Editing a minibinder against a GntR family regulator

The target is a GntR family transcriptional regulator from the Terrabacteria group, and the sequence used here may be just one domain of it.

Target sequence: MFLLNLQSKIPLQEQIKNQMIRFIEVGILKEEDRLPSIRQLAQDNGINPNTVMKAYSELEKQGFVYNVPKKGVYVAKINVQQSLESEILNFLRPFQKNGMKQEQLEAIIQKLYREEKNA

The starting binder, a helical protein of 69 residues: DMRRILRNLRAARTDINIKMVGVTLLAAIAKGPPTPEKLRIYREFLRVARAKGIDPAEVRRYFEKWRAQ

Computed backbone of the complex, before any changes:
């Protein structure tokens, strides 16, 4: 099921999570589709079921999937507003890491909206 | 491991699982240089996907999207 790198510093549950997100992004896993069972996925990849469980739990925490007791784990509906917010945060994060202060960003945002008002 | 992924493809029952395993197999084949073993595995992928009613071209299109990210 997954192409896992046991030599990677990235934990196996993170690798599983990231590959599942990619399957959702490319459209193999669509909104409301049921994910493979934890047991089947662990067996197919020769890994501990707890590792798959942790990956599915993290996907749920991040809003990619939701659990239905006794039925399984399903792909969540993706909110367009939440997706846009995530894209903006990811764009801004390198500037924060490189030392941009909150006040600088706020000033740039204010300038953006003031320029719109003068148009 | 390409051989494990191929076994998983043969065992897959749903269209979703066949497509996911198929993309993973193509990703494994695409790593590194071509070899006679990879060619044999690719031919087997074509045969297995068709036998299960999945168009191999559809799986290749998903793989191209998957790798382009």
């Amino acid at each position: 099921m997954f192409l896992l790198n046991l030599q990677s510093k990235i934990p196996l549950q993170e690798q599983i999570k990231n590959q599942m997100i990619r399957f959702i992004e490319v459209g193999i896993l669509k909104e409301e589709d049921r994910l493979p069972s934890i047991r089947q996925l662990a067996q197919d990849n020769g890994i501990n079921p707890n590792t798959v469980m942790k990956a599915y739990s993290e996907l749920e925490k991040q809003g990619f999937v939701y659990n239905v007791p006794k039925k399984g784990v399903y792909v969540a509906k993706i909110n367009v507003q939440q997706s846009l917010e995530s894209e903006i945060l990811n764009f801004l994060r390198p500037f924060q890491k490189n030392g941009m202060k909150q006040e600088q960003l706020e000033a740039i945002i204010q300038k953006l909206y003031r320029e719109e008002k003068n148009a | 491991d390409m051989r494990r992924i191929l076994r998983n493809l043969r065992a897959a029952r749903t269209d979703i699982n066949i497509k996911m395993v198929g993309v993973t197999l193509l990703a494994a084949i695409a790593k590194g240089p071509p070899t006679p073993e990879k060619l044999r595995i690719y031919r087997e992928f074509l045969r297995v996907a068709r036998a299960k009613g999945i168009d191999p071209a559809e799986v290749r299109r998903y793989f191209e999207k998957w790798r382009a990210q």

The site takes in the target's first residues, Met1, Phe2 and Leu3, a helix bearing Arg22, Phe23 and Val26, a loop running from Gly27 to Pro36, and a polar helical stretch with Gln40, Asp44 and Asn45. Every structure and binding outcome here is computed; none is measured. Edits are always made to the binder, each time on the best design so far, called the template.

Problem: Binder Ile5 grazes target Leu3, and binder Ala28 rests against it. After Ile5Leu and Ala28Ser, how well does the design bind?

Solution: About as well as before, by prediction, so the template stays. Leu5 reaches target Met1, Ser28 loosens from Leu3, and binder Arg4 gains a hydrogen bond to the backbone of target Phe2. Gains and losses may cancel.

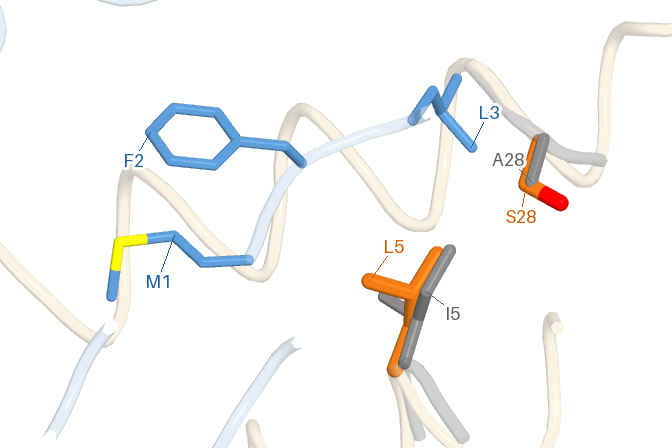
Ile5Leu and Ala28Ser, with old side chains in gray, new ones in orange, and target Met1, Phe2 and Leu3 in blue. In every panel, a dashed line is a polar contact in that particular model; only those that persist from model to model count as bonds in the text.

Problem: Binder Asn8 hydrogen bonds to the backbone of target Asp44. Binder Thr24 does likewise with target Met1, while touching Phe2 and Leu3. Where does a design with Asn8Trp and Thr24Lys land relative to the template?

Solution: Far below it, with no reliable predicted placement. Both small polar residues become much larger, which probably disrupts their close fit to the target backbone.

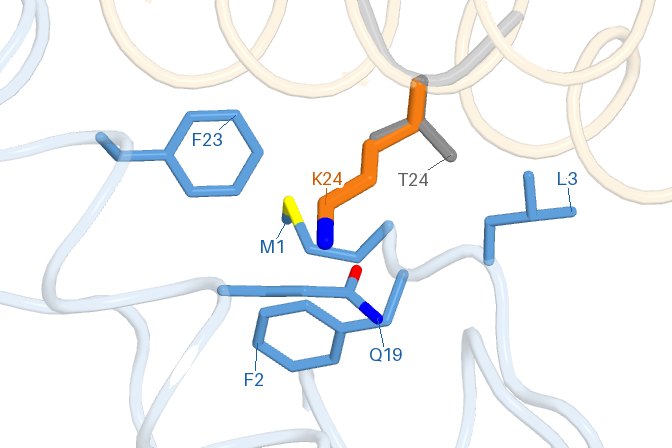
Thr24Lys, laid onto the earlier design's pose, near target Met1, Phe2, Leu3 and Phe23.

Problem: On the binder's fourth helix, Tyr62 covers target Val26, Gly27 and Ile28, and Trp66 lies against target Arg22 and Phe23. Is binding impaired by Tyr62Val and Trp66Gln?

Solution: Yes, predicted binding is badly impaired, and the complex becomes uncertain. Removing both aromatic side chains likely strips away a broad packing surface.

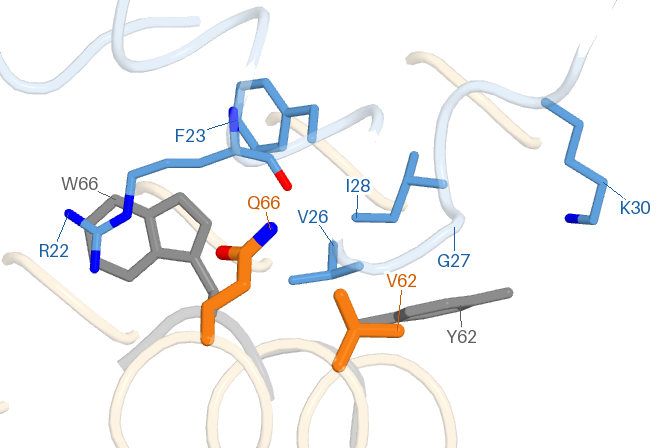
Tyr62Val and Trp66Gln, laid onto the earlier design's pose, with target Arg22, Phe23, Val26 and Ile28.

Problem: On the binder's second helix, Ile16 touches target Asp33 and Lys19 touches target Ile28. Would ordering Ile16Met with Lys19Tyr give me a better binder?

Solution: No, a worse one is predicted. Both contacts survive and Met16 adds target Leu29, but binder Tyr62 loses target Gly27, and binder Trp66 loses its backbone hydrogen bond to target Arg22. The new residues may nudge the fourth helix aside.

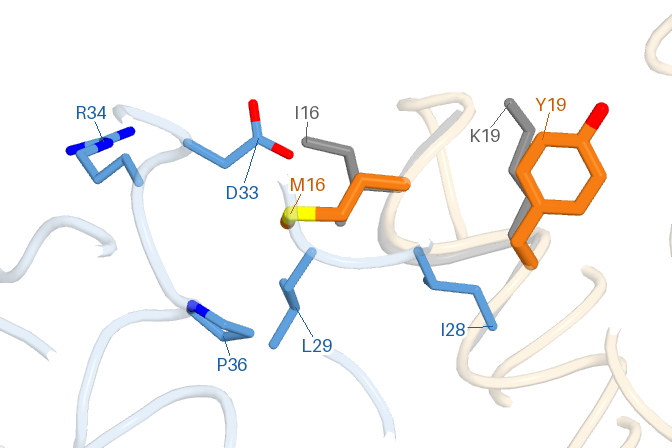
Ile16Met and Lys19Tyr beside target Ile28, Leu29 and Asp33.

Problem: Binder Met2, on the first helix, and Leu46, on the third, make no lasting contact with the target. After Met2Leu and Leu46Glu, how well does the design bind?

Solution: Better than before, by prediction, and it becomes the template. Neither new residue holds onto the target, so contacts do not explain the gain. An effect on the binder's own fold is possible.

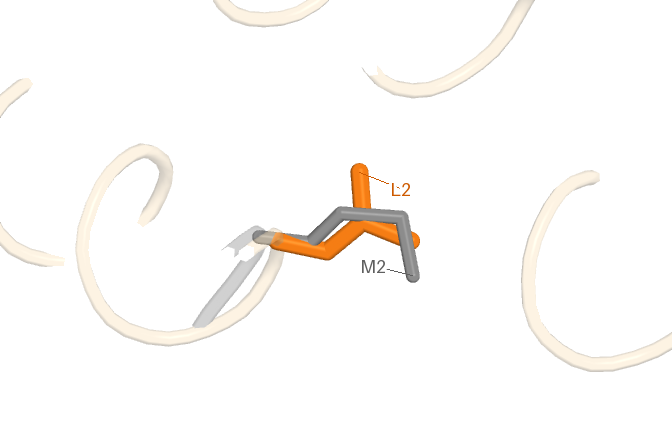
Met2Leu, with no target residue close enough to draw.

Problem: Binder Asn17 only brushes target Met1 and Pro36, while Tyr62 spans target Val26 to Ile28. Where do Asn17Asp and Tyr62Leu land the design?

Solution: Below the template in predicted binding. Asp17 hydrogen bonds to target Gln40 and binder Met20 picks up target Ile28, but Leu62 retains only Ile28. Losing the ring's coverage probably outweighs the new bond.

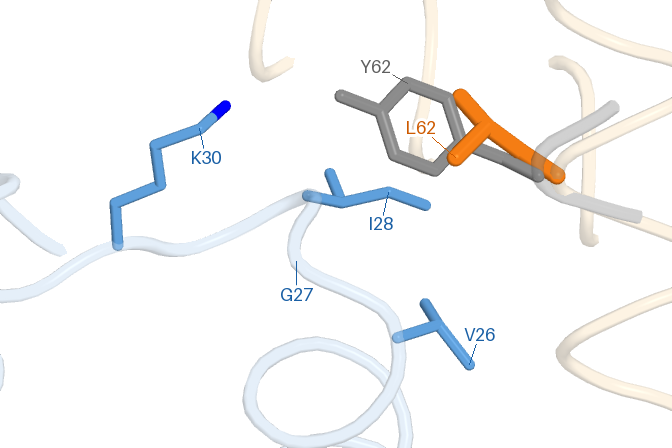
Tyr62Leu facing target Val26, Gly27 and Ile28.

Problem: Binder Asn8 bonds to the backbone of target Asp44, and binder Val23 nestles against target Phe23 and Ile28. Is binding impaired by Asn8Leu and Val23Trp?

Solution: Yes, severely, in a prediction that settles on no clear arrangement. Leucine's side chain cannot hydrogen bond, and tryptophan may be too large for valine's space.

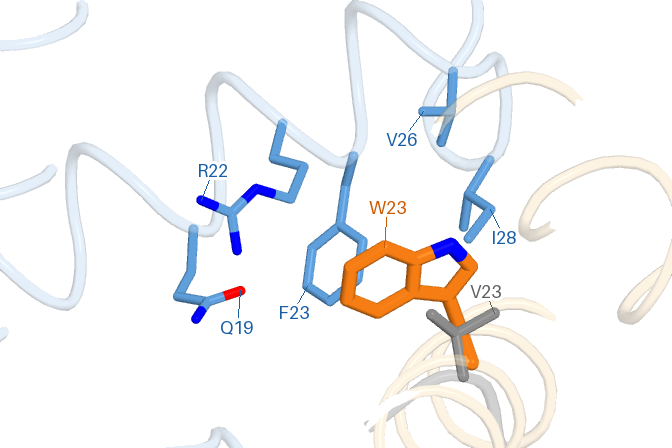
Val23Trp among target Arg22, Phe23, Val26 and Ile28.

Problem: Binder Asn17 skims target Met1 and Pro36, and Trp66 contacts target Gln19, Arg22 and Phe23. Would ordering Asn17Glu with Trp66Phe give me a better binder?

Solution: No, an equivalent one is expected, and neither edit is kept. Glu17 leans on target Met1. Phe66 loses Gln19 but keeps Phe23 and Arg22, including the backbone hydrogen bond, and a few contacts appear elsewhere. A smaller ring seems adequate in this setting.

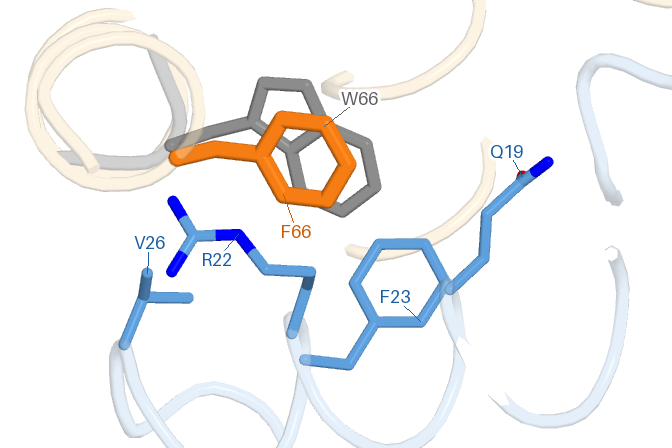
Trp66Phe beside target Gln19, Arg22 and Phe23.

Problem: Binder Lys19 and Tyr62 both touch target Ile28, with the tyrosine also covering Val26 and Gly27. After Lys19Ala and Tyr62Ser, how well does the design bind?

Solution: Far less well, by prediction, and its position on the target is unresolved. Such short side chains probably leave the hydrophobic Ile28 poorly covered.

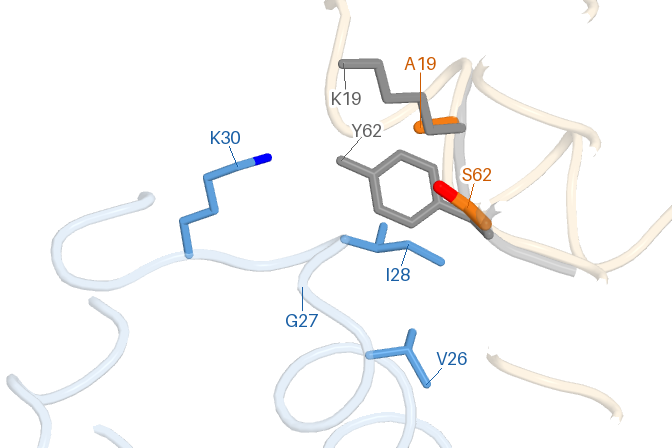
Lys19Ala and Tyr62Ser around target Val26, Gly27 and Ile28.

Problem: Binder Asn8 hydrogen bonds to the backbone of target Asp44, while binder Arg67 hardly reaches target Arg22. Where do Asn8Thr and Arg67Glu land the design?

Solution: On par in the prediction, so the template stands. Thr8 touches Asp44 without the bond, Glu67 has no stable target contact, and binder Met20 gains the target's own Met20. The bond at position 8 appears dispensable here.

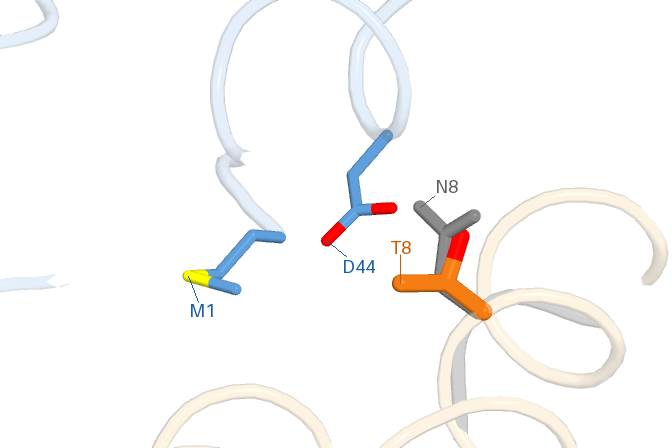
Asn8Thr near target Met1 and Asp44.

Problem: Binder Met20 sits among target Met1, Phe23, Leu29 and Pro36. The binder's last residue, Gln69, grazes target Arg22, Glu25 and Val26. Is binding impaired by Met20Tyr and Gln69His?

Solution: Yes, a large loss is predicted, with no trustworthy complex. A rigid ring with a polar tip may fit this hydrophobic pocket poorly, though His69 could contribute.

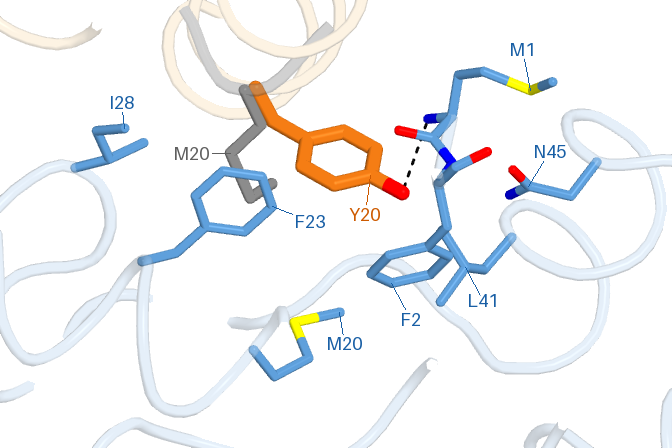
Met20Tyr amid target Met1, Phe2, Met20, Phe23 and Ile28.

Problem: Binder Arg4 hydrogen bonds to target Asn45, and Tyr62 lies across target Val26 to Ile28. Would ordering Arg4Lys with Tyr62Gln give me a better binder?

Solution: No, a far worse one is predicted, and it cannot be placed with confidence. This again suggests a need for the ring at position 62, although losing arginine's reach may also matter.

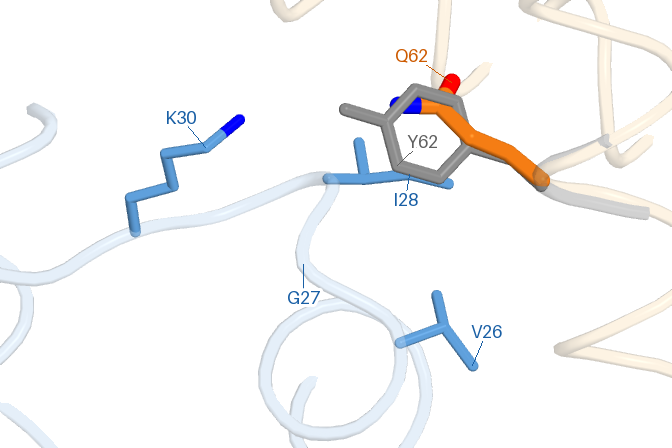
Tyr62Gln opposite target Val26, Gly27 and Ile28.

Problem: Binder Asn17 makes only glancing contact with target Met1 and Pro36, and binder Ala27 has no consistent target partner. After Asn17Glu and Ala27Glu, how well does the design bind?

Solution: Better than before, by prediction, and both edits join the template. Glu17 hydrogen bonds to target Gln40, and Glu27 rests on target Leu3. Binder Gln69 now bonds to target Glu25, and binder Met20 reaches target Met20. Glutamate's length probably helps it span the gaps, but neither edit can claim the gain alone.

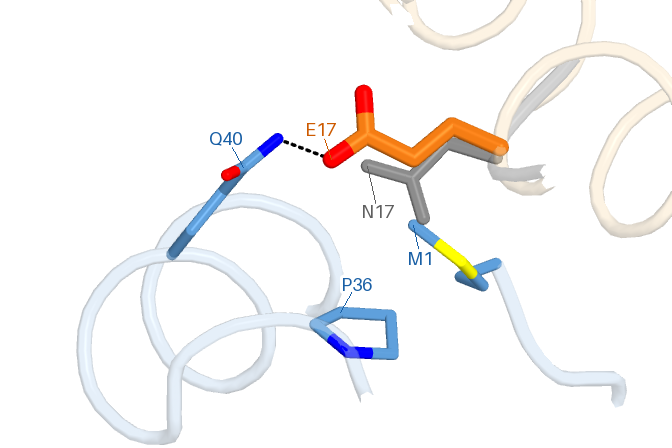
Asn17Glu with target Met1, Pro36 and Gln40.

Problem: Binder Met20 now contacts target Met1, Met20, Phe23 and Pro36, and Gln69 bonds to target Glu25. Where do Met20Phe and Gln69Trp land the design?

Solution: Far below the template, with no dependable computed arrangement. Phenylalanine is hydrophobic, so shape may be the trouble in the pocket. Tryptophan also removes the amide that could pair with Glu25.

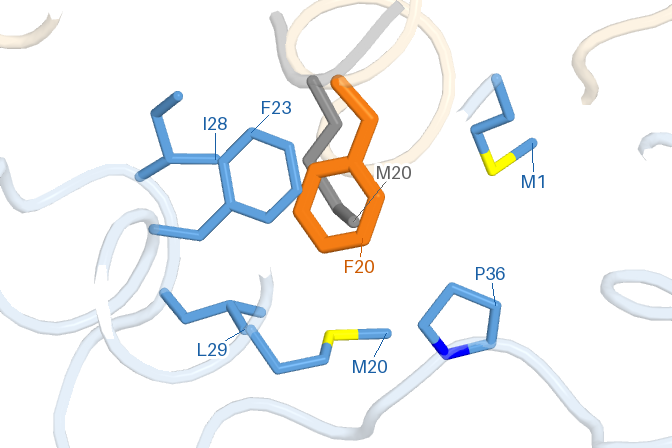
Met20Phe among target Met1, Met20, Phe23 and Pro36.

Problem: Binder Arg4 now only skims target Met1, Phe2, Asp44 and Asn45, while Ile16 sits against target Leu29 and Asp33. Is binding impaired by Arg4Lys and Ile16Arg?

Solution: Yes, predicted binding falls sharply. Lys4 bonds to the backbone of Asn45, and Arg16 forms a salt bridge with Asp33 but leaves Leu29. Binder Met20 loses target Met20, and binder Val23 loses target Phe23. The polar gains apparently cannot repay the lost hydrophobic packing.

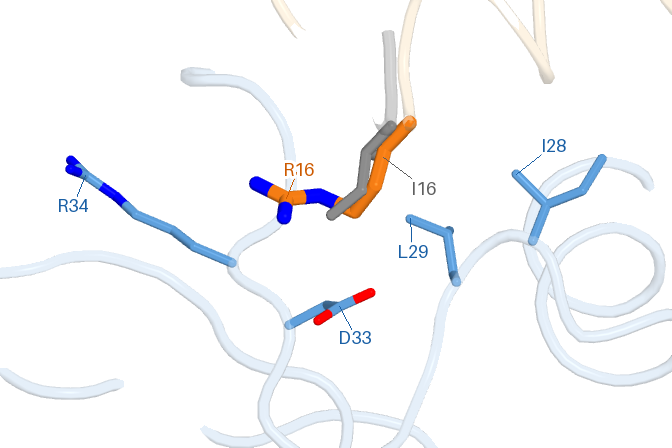
Ile16Arg beside target Leu29, Asp33 and Arg34.

Problem: Binder Asp1 scarcely meets target Leu3, and binder Met20 fills the pocket by target Phe23 and Pro36. Would ordering Asp1Glu with Met20Gln give me a better binder?

Solution: No, a much worse one is expected, and no convincing complex emerges. Asp1Glu is a mild change at the edge, so the likelier cause is putting a polar amide among hydrophobic residues, even one close to methionine in size.

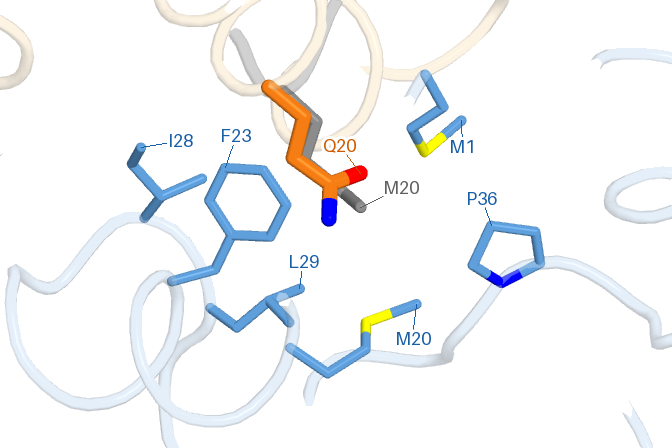
Met20Gln surrounded by target Met1, Met20, Phe23 and Pro36.

Problem: Binder Arg4 lies loosely by target Met1, Phe2, Asp44 and Asn45, and binder Lys65 touches target Val26. After Arg4Tyr and Lys65Phe, how well does the design bind?

Solution: Much less well, by prediction. Tyr4 bonds to the backbone of Asp44, and binder Phe65 and Trp66 both touch Val26. However, binder Val23 loses target Phe23, and Gln69 loses its bond to target Glu25. The new rings may shift the binder off its seat.

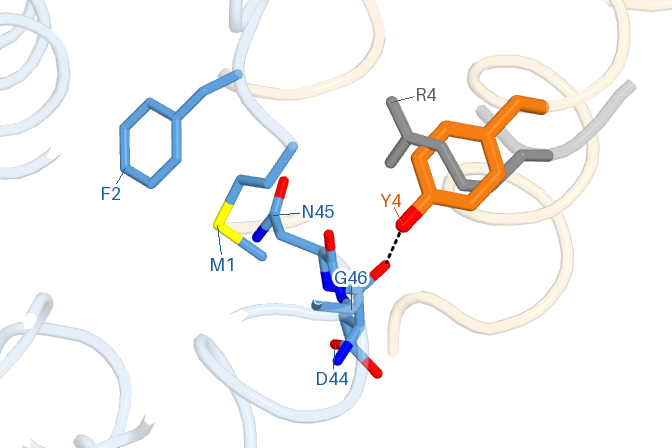
Arg4Tyr near target Met1, Phe2, Asp44 and Asn45.

Problem: Binder Asn8 bonds to the backbone of target Asp44, and Trp66 covers target Gln19, Arg22 and Phe23. Where do Asn8Lys and Trp66Phe land the design?

Solution: Far below the template in predicted binding. Lys8 keeps the bond, Phe66 trades Gln19 for target Val26, and binder Glu27 gains a salt bridge with Arg22, so the contacts do not explain the drop. Phe66 was tolerated earlier, which casts suspicion on Lys8, but the template and the partner edit both differed.

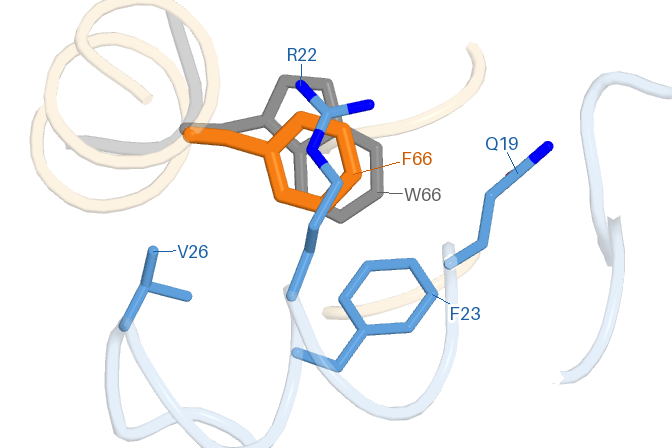
Trp66Phe with target Gln19, Arg22, Phe23 and Val26.

Problem: Binder Val23 touches target Phe23 and Ile28, and Gln69 hydrogen bonds to target Glu25. Is binding impaired by Val23Leu and Gln69Val?

Solution: Yes, heavily, according to the prediction. Leu23 keeps both partners and binder Trp66 adds target Val26, but Val69 merely brushes target Arg22 and Glu25. The lost hydrogen bond, extra bulk at position 23, or both may be responsible.

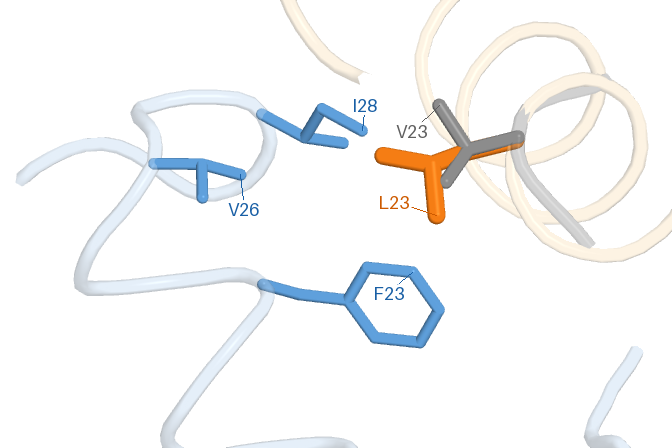
Val23Leu against target Phe23, Val26 and Ile28.

The best design overall carries Met2Leu, Asn17Glu, Ala27Glu and Leu46Glu. It is predicted to bind far better than the start, and its interface is modelled with confidence.

Final sequence: DLRRILRNLRAARTDIEIKMVGVTLLEAIAKGPPTPEKLRIYREFERVARAKGIDPAEVRRYFEKWRAQ

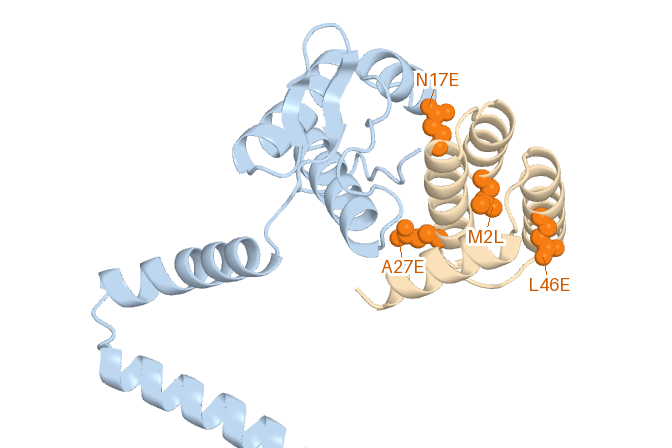
The whole final complex, with the target in pale blue, the binder in pale orange, and side chains that differ from the start as orange spheres.

The predictions favor a binder whose second helix supplies a closely fitted hydrophobic center. That means a flexible methionine at position 20 for the pocket around target Phe23, a compact valine at 23, and isoleucine at 16 against target Leu29. Binder Lys19 helps cover target Ile28, and Thr24 holds the backbone of target Met1. On the fourth helix, the favored side chains are aromatic: tyrosine at 62 over target Val26 to Ile28, and tryptophan at 66 against target Arg22 and Phe23, with phenylalanine tolerated in only one of its two settings.

Around that center, the predictions favor a small polar residue at binder position 8, glutamates together at 17 and 27 reaching target Gln40 and Leu3, and glutamine at 69 for target Glu25. Binder Leu2 and Glu46 help as a pair without steadily touching the target. Because the edits come in pairs, preferences at single positions remain inferences. With that caution, the changes to avoid are rings or polar groups at 20, extra bulk at 8, 23 or 24, loss of the ring at 62, and new polar contacts at the rim that come at the expense of packing against target Phe23.